# Tuning a nanobody against a helix-turn-helix regulator

Our target is a helix-turn-helix transcriptional regulator from Treponema, or possibly one domain of it. The nanobody sits on a mostly helical patch bordered by loop residues.

Here is the target: MQVDYTKLWSRYKEMGHKNKTDLIEMAGISTNILAKLTKGEFISMDSIQRICKALNCDVGDICVINNVEG

And here is our starting nanobody, numbered sequentially rather than by an antibody scheme: EVKLVESGGGLVQPGGSLRLSCAASGSLSSLVVVGWYRQTPGKQRDLVADIIGETSTDYGDSVKGRFTISRDNTKNTVYLQMNSLKPEDTAVYYCYGYDEDGRKYWGQGTQVTVSS

Modelled complex:
């Protein structure tokens, strides 16, 4: 897992949203981007911007980059 | 074109179990999201469960721990195993999917009735 998106889903749930697929329409992201979020994969900064706009937050509020070795 | 057809609904007593199946007429693997919604008369459809990609599952709060969703791409089928059924689970259950282009597909629904 390259990116930990736990913060995204925690904030999403706190805002009252229960269905992850609603993020597709809310943020204007593709189904493939949604799948990448659930797998912990890299997504474009454009996709990050769209998500942050929908959730009224910044990049650090939705993810943590896994750069730690050992 | 993908068509979704639900089966396995019926009448069951409280505490019983039921397994719903959703057969895809196209390729199930073309769907990025597959899942189930349910609807009681006069209410909007509520999420029961879905699978995003191959492994990410979500459940509605009222069914968590009792229902299990799975997909079998070799059989072109999505399953919903429903255990510990309650009268509140009575509804029409709809299979749904999203493809990579964002197209939504819905089945026509199967009735589940939980009553003694």
């Amino acid at each position: 897992m390259q990116v930990d998106y736990t913060k995204l889903w925690s904030r999403y749930k706190e805002m009252g949203h229960k269905n992850k697929t609603d993020l597709i329409e809310m943020a204007g992201i593709s189904t493939n981007i949604l799948a990448k979020l659930t797998k912990g994969e890299f997504i474009s900064m454009d996709s990050i911007q769209r998500i942050c706009k929908a959730l009224n937050c910044d990049v650090g509020d939705i993810c943590v980059i896994n750069n730690v070795e050992g | 074109e993908v068509k979704l057809v639900e089966s396995g609904g019926g009448l069951v007593q409280p505490g019983g179990s039921l397994r719903l199946s959703c057969a895809a007429s196209g390729s199930l693997s073309s769907l990025v999201v597959v899942g189930w919604y349910r609807q009681t008369p006069g209410k909007q459809r509520d999420l029961v469960a879905d699978i995003i990609g191959e492994t990410s599952t979500d459940y509605g709060d009222s069914v968590k721990g009792r229902f299990t969703i799975s997909r079998d791409n070799t059989k072109n089928t999505v399953y919903l195993q429903m255990n510990s059924l309650k009268p509140e689970d009575t509804a029409v259950y709809y299979c749904y999917g999203y493809d990579e282009d964002g197209r939504k597909y819905w089945g026509q629904g199967t009735q589940v009735t939980v009553s003694s």

At the outset, the nanobody's CDR2 covers the target's K20, T21, L34, A35 and T38, CDR1 and CDR3 gather around T21 and T31, and the framework meets N19. Every structure and every effect on binding is computed from a predicted interface, not measured. We always mutate the nanobody, and compare each candidate with the best design so far, the reference.

## 1. I52V+G102Y

I52, in CDR2, rests against the target's K20, T21, L34, A35 and T38, while G102, in CDR3, grazes T31. Introduced into the binder, I52V+G102Y gives a predicted affinity that is severely compromised. No reliable pose emerges. Valine may underfill the patch, or tyrosine may crowd the loop.

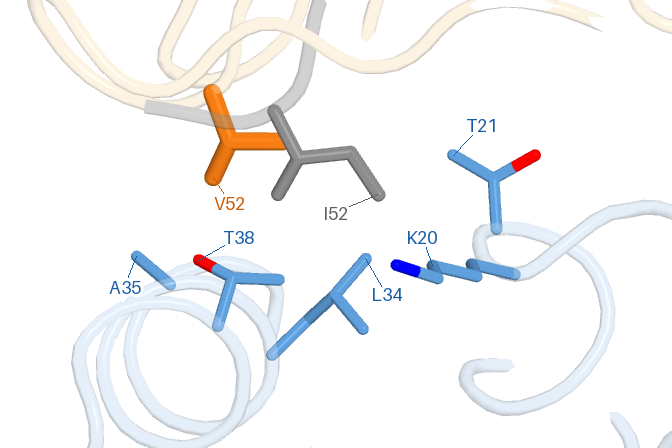
Here is I52V among target K20, T21, L34, A35 and T38, with the old side chain gray, the new one orange and the target's residues blue. Dashes in these pictures mark polar contacts in a single prediction; the description keeps to bonds found in a majority of the models.

## 2. I52T+Y96F

We change I52 again, along with Y96 in CDR3, which brushes target T21. Assuming the binder acquires both mutations, we expect a far less stable complex. Its placement is uncertain. Threonine's hydroxyl may suit the greasy L34 and A35 poorly, though Y96F could also contribute.

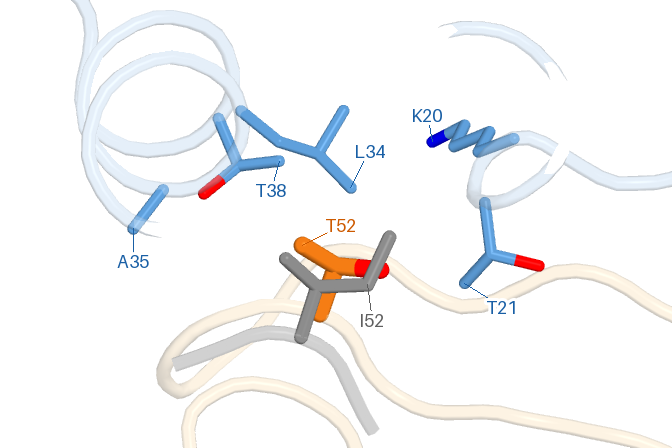
I52T is shown with target K20, T21, L34, A35 and T38.

## 3. S56I+G102K

S56, in CDR2, leans on target T38, and G102 skims T31. Against the reference, S56I+G102K likely loses on binding. Without a dependable pose, we can only guess that one of these small residues leaves too little room for a larger replacement.

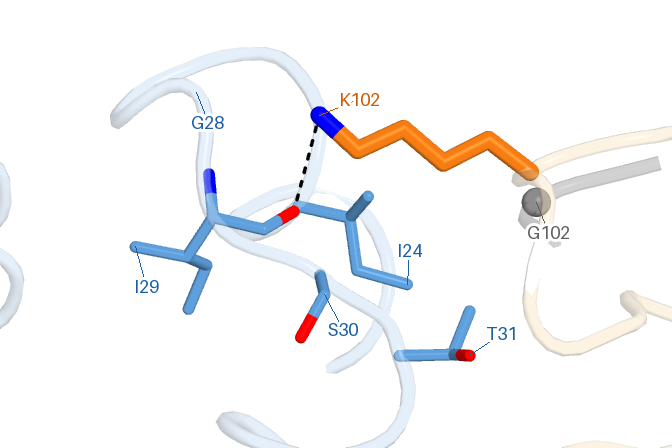
G102K appears near target I24, S30 and T31.

## 4. V33L+S56L

V33, in CDR1, contacts target T21, and S56 contacts T38. Following V33L+S56L, the modelled complex is much less stable and has no settled arrangement. Either leucine could be the wrong shape for its threonine neighbour.

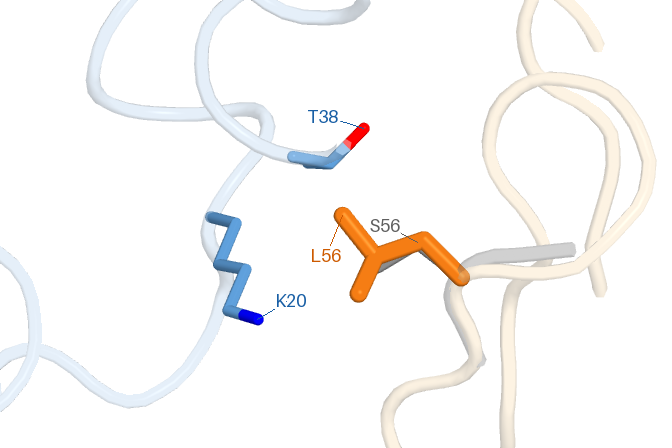
S56L is laid onto the earlier design's pose, beside target K20 and T38.

## 5. V33Q

Now V33, against target T21, changes alone. As far as predicted binding goes, V33Q is strongly detrimental. The pose becomes unreliable, which suggests that a long polar amide suits this spot less than a compact hydrocarbon.

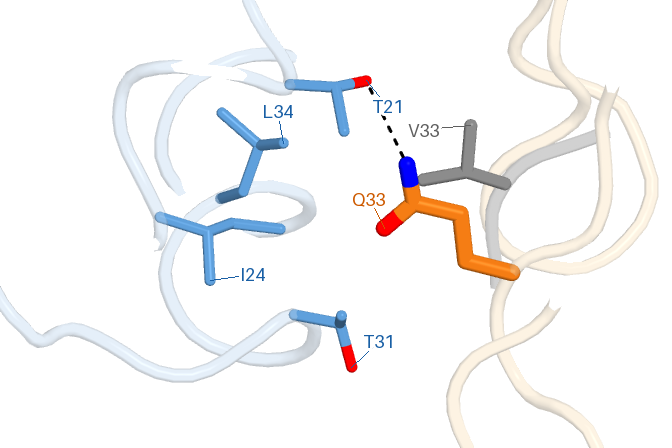
V33Q is drawn with target T21, I24, T31 and L34.

## 6. D101T

D101, in CDR3, makes no lasting contact with the target. With D101T, predicted affinity is roughly conserved. Threonine also stays clear of the target, so the charge here probably matters little. We keep the starting design.

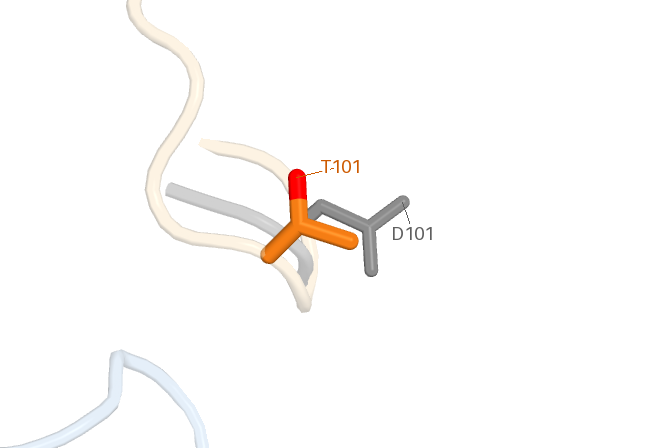
This is D101T, with no target residue close enough to draw.

## 7. V33I+D101F

We return to V33, against target T21, and the unengaged D101. If the binder acquires V33I+D101F, the complex is predicted to be more stable, so this becomes the reference.

I33 still contacts T21, F101 has no regular partner, and the nanobody's E100 loses its backbone hydrogen bond to T31. Isoleucine keeps valine's branching and adds a carbon, perhaps fitting more snugly, but the contacts don't tell us which mutation helps.

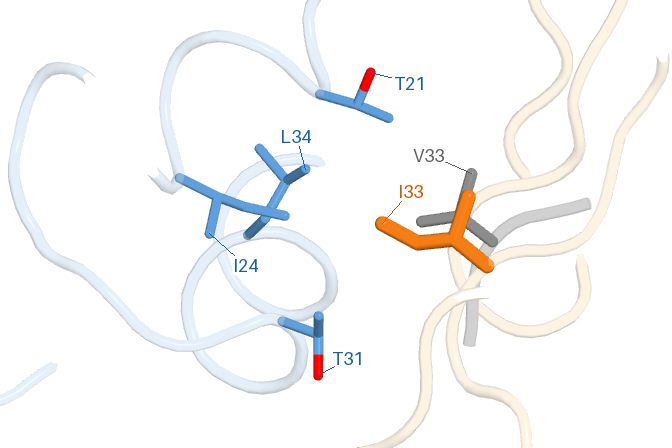
V33I sits among target T21, I24, T31 and L34.

## 8. I52F+Y96A

I52 spans the target patch around L34, and Y96 lies at the edge of T21. Against our new reference, I52F+Y96A likely loses on binding. We get no trustworthy pose. The ring may be too bulky at 52, or alanine may leave a gap at 96.

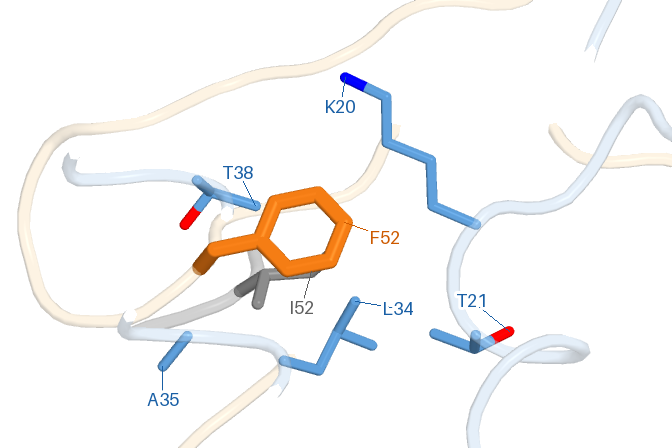
I52F is shown beside target K20, T21, L34, A35 and T38.

## 9. D58I+D99Q

D58, in CDR2, forms a salt bridge with target K20, while the backbone of D99, in CDR3, hydrogen-bonds to T31. Following D58I+D99Q, the computed complex is far less stable, and its geometry is unresolved. Isoleucine cannot pair with lysine's charge, and glutamine might shift the loop.

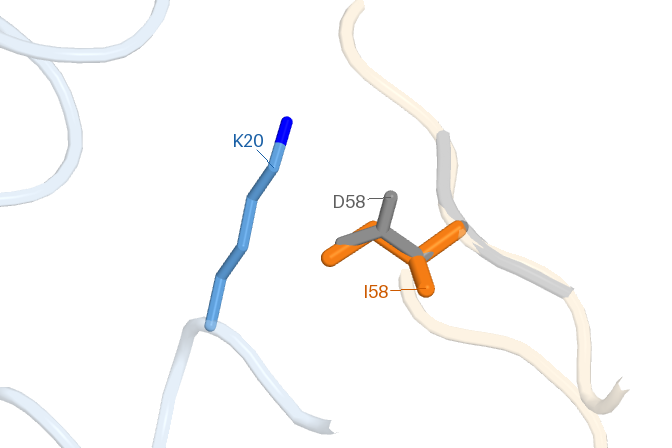
D58I is overlaid on the earlier design's pose, next to target K20.

## 10. I52L+D99E

These mutations are conservative, at I52 on the L34 patch and D99 beside target T31. For predicted binding, I52L+D99E is highly detrimental. No clear pose survives. Hydrophobicity and charge are preserved, so branching or side-chain length may be what matters.

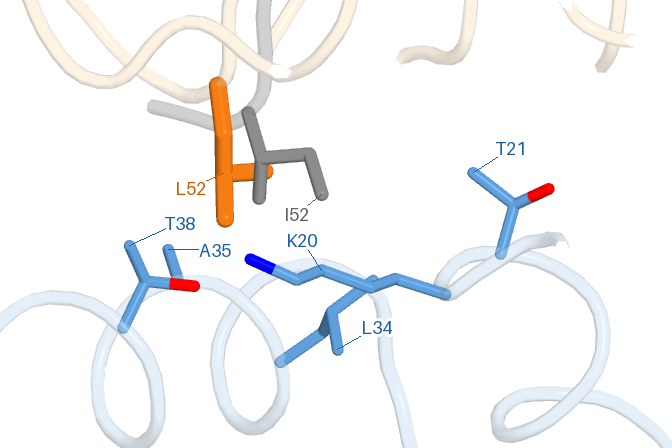
I52L appears with target K20, T21, L34, A35 and T38.

## 11. I33N+D58V

I33 touches target T21, and D58 pairs with K20. Introduced together, I33N+D58V gives a sharply compromised predicted affinity. The docking is uncertain. We have made a hydrophobic contact polar and removed a charge pair, and either could be responsible.

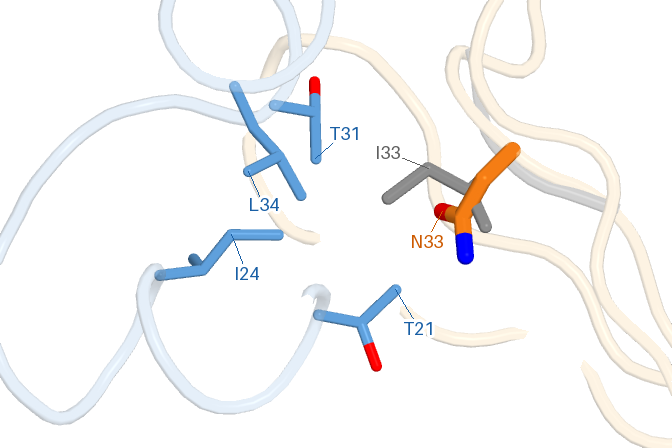
I33N is placed on the earlier design's pose, among target T21, I24, T31 and L34.

## 12. I33V+E100L

I33 meets target T21, while E100, in CDR3, lightly touches T31 and N32. Assuming the binder acquires I33V+E100L, we expect a much less stable complex. We cannot place it with confidence. Valine was tolerated in the starting design, so suspicion falls on leucine beside those polar residues, though nothing isolates it.

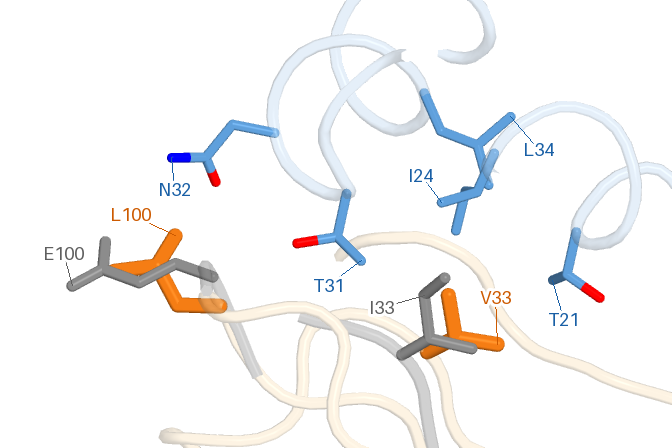
I33V+E100L is drawn with target T21, I24, T31, N32 and L34.

## 13. D58S+D99E

Again we take D58, the partner of target K20, and D99, whose backbone holds T31. Against the reference, D58S+D99E likely loses by a wide margin. The pose is again doubtful. Serine gives up the salt bridge, but D99E also appeared in candidate 10 and could share the blame.

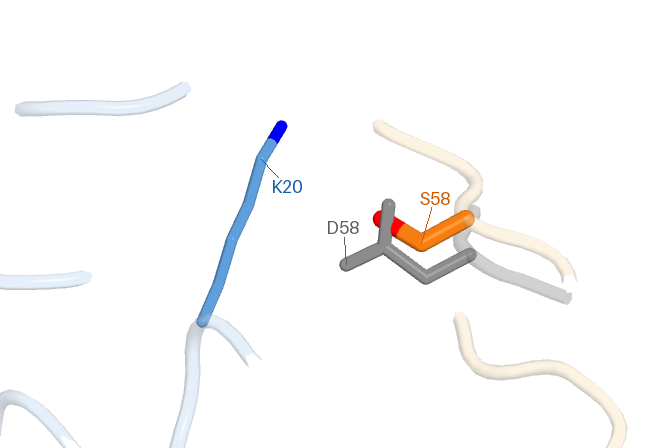
D58S is shown facing target K20.

## 14. D50Q

D50, in CDR2, only just reaches target T21. Following D50Q, the modelled complex is far more stable, and we have a new reference.

Q50 hydrogen-bonds to both N19 and T21. Glutamine is longer and can donate as well as accept hydrogen bonds, which probably lets it bridge the two. Elsewhere in the nanobody, I52 lets go of T21, Y98 settles against it, and E100 gains a hydrogen bond to target N32.

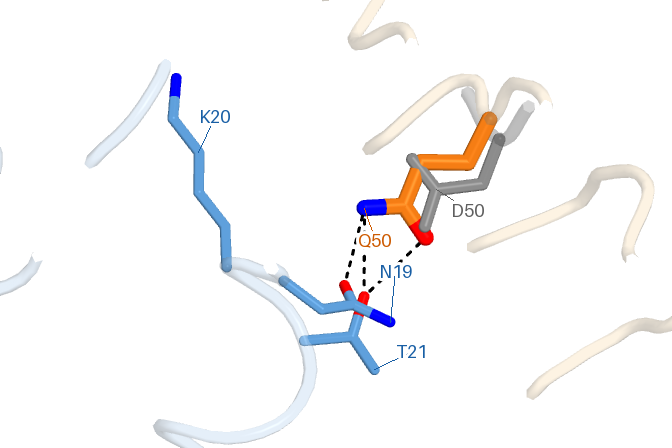
D50Q appears beside target N19, K20 and T21.

## 15. G53D

G53, in CDR2, has a glancing contact with target A35. As far as predicted binding goes, G53D is very detrimental.

D53 does press against A35 and form a salt bridge with K39, and E100 regains its backbone bond to T31. But Q50 loses its bond to T21, I52 leaves L34, and Y98 leaves T21. The added side chain seems to push the nanobody off more valuable contacts.

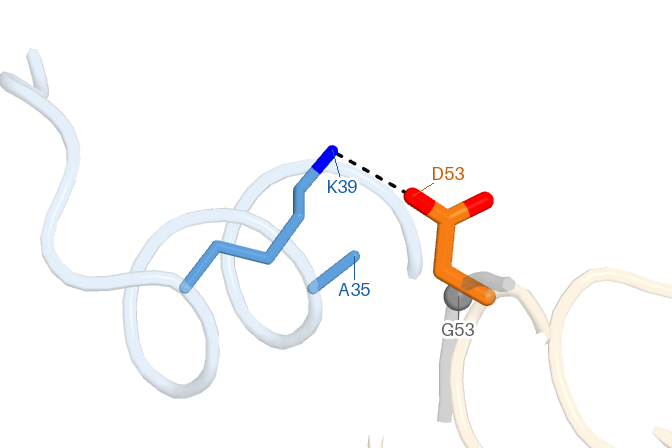
G53D is drawn with target A35 and K39.

## 16. T55D+Y96I

T55, in CDR2, has no persistent target contact, and Y96 grazes target T21. Introduced into the binder, T55D+Y96I improves predicted affinity, and we carry both forward.

Neither new side chain steadily touches the target. Instead, the nanobody's E54 gains a salt bridge with K39 and E100 makes its backbone bond to T31, while Y98 loses I24 and E100 loses N32. The benefit looks indirect, perhaps through loop positioning, and we can't assign it to either mutation.

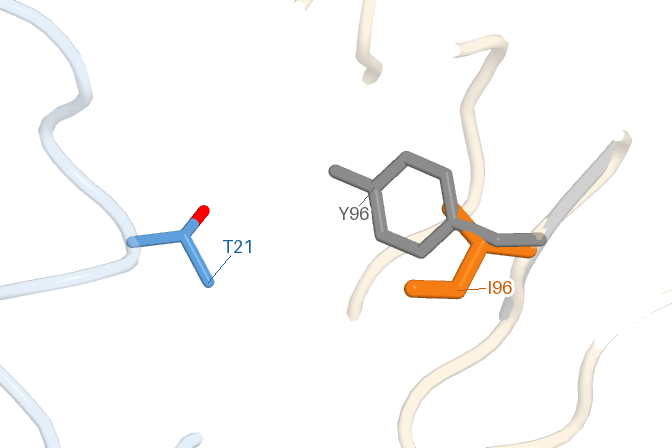
Y96I is shown near target T21.

## 17. Q50D

Q50 hydrogen-bonds to target N19 and T21, and here we restore aspartate. With Q50D, the complex is expected to be far less stable.

D50 scarcely reaches T21, and the framework's Y37 loses its own hydrogen bond to N19, although I52 picks up K20. Glutamine therefore seems to support a small polar network that aspartate cannot maintain.

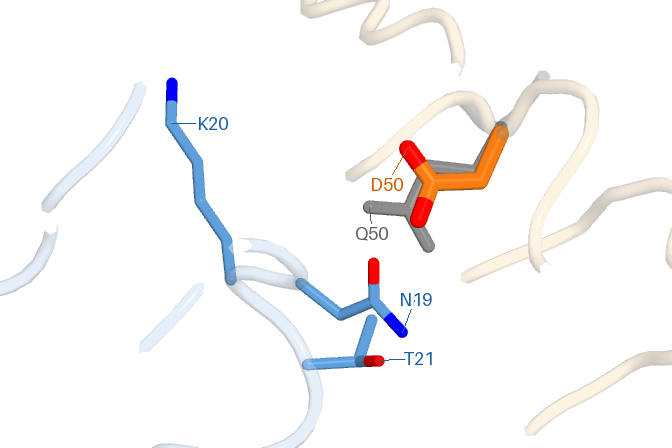
Q50D sits beside target N19, K20 and T21.

## What this target wants

Our best design is candidate 16, carrying V33I+D50Q+T55D+Y96I+D101F. Its modelled interface is confident, and it is predicted to bind far better than the start.

Here is its sequence: EVKLVESGGGLVQPGGSLRLSCAASGSLSSLVIVGWYRQTPGKQRDLVAQIIGEDSTDYGDSVKGRFTISRDNTKNTVYLQMNSLKPEDTAVYYCIGYDEFGRKYWGQGTQVTVSS

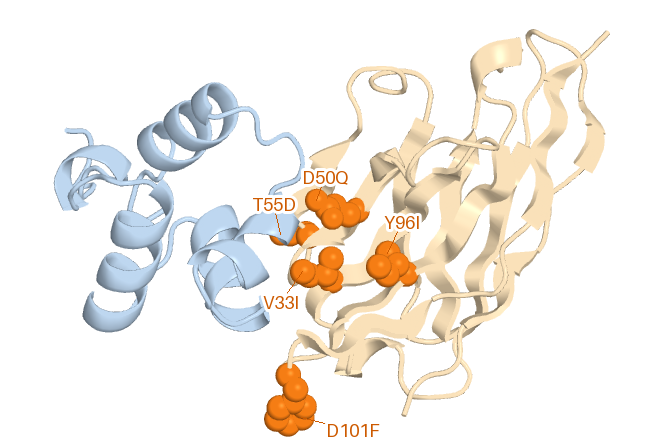
The final complex has the target in pale blue and the binder in pale orange, with side chains that differ from the start as orange spheres.

Most clearly, the predictions favor glutamine at nanobody position 50, bonding to target N19 and T21, with Y37 and L47 also meeting N19. They favor compact, branched hydrophobic residues at 33, now against T31, and at 52, against L34, A35 and T38. Every candidate replacing I52 fares worse, though always with a second mutation.

Around that core, V32 contacts target T31 and N32, Y98 covers T21, and the backbones of D99 and E100 hold T31. S56 hydrogen-bonds to T38, while E54 and K104 pair with the target's K39 and E25. Keeping D58 looks prudent, although its salt bridge is absent from the final model.

The predictions argue against polar amides at 33 and aspartate at 50 or 53. Above all, they discourage gaining a salt bridge at the edge if it costs the contacts around the target's T21 and L34.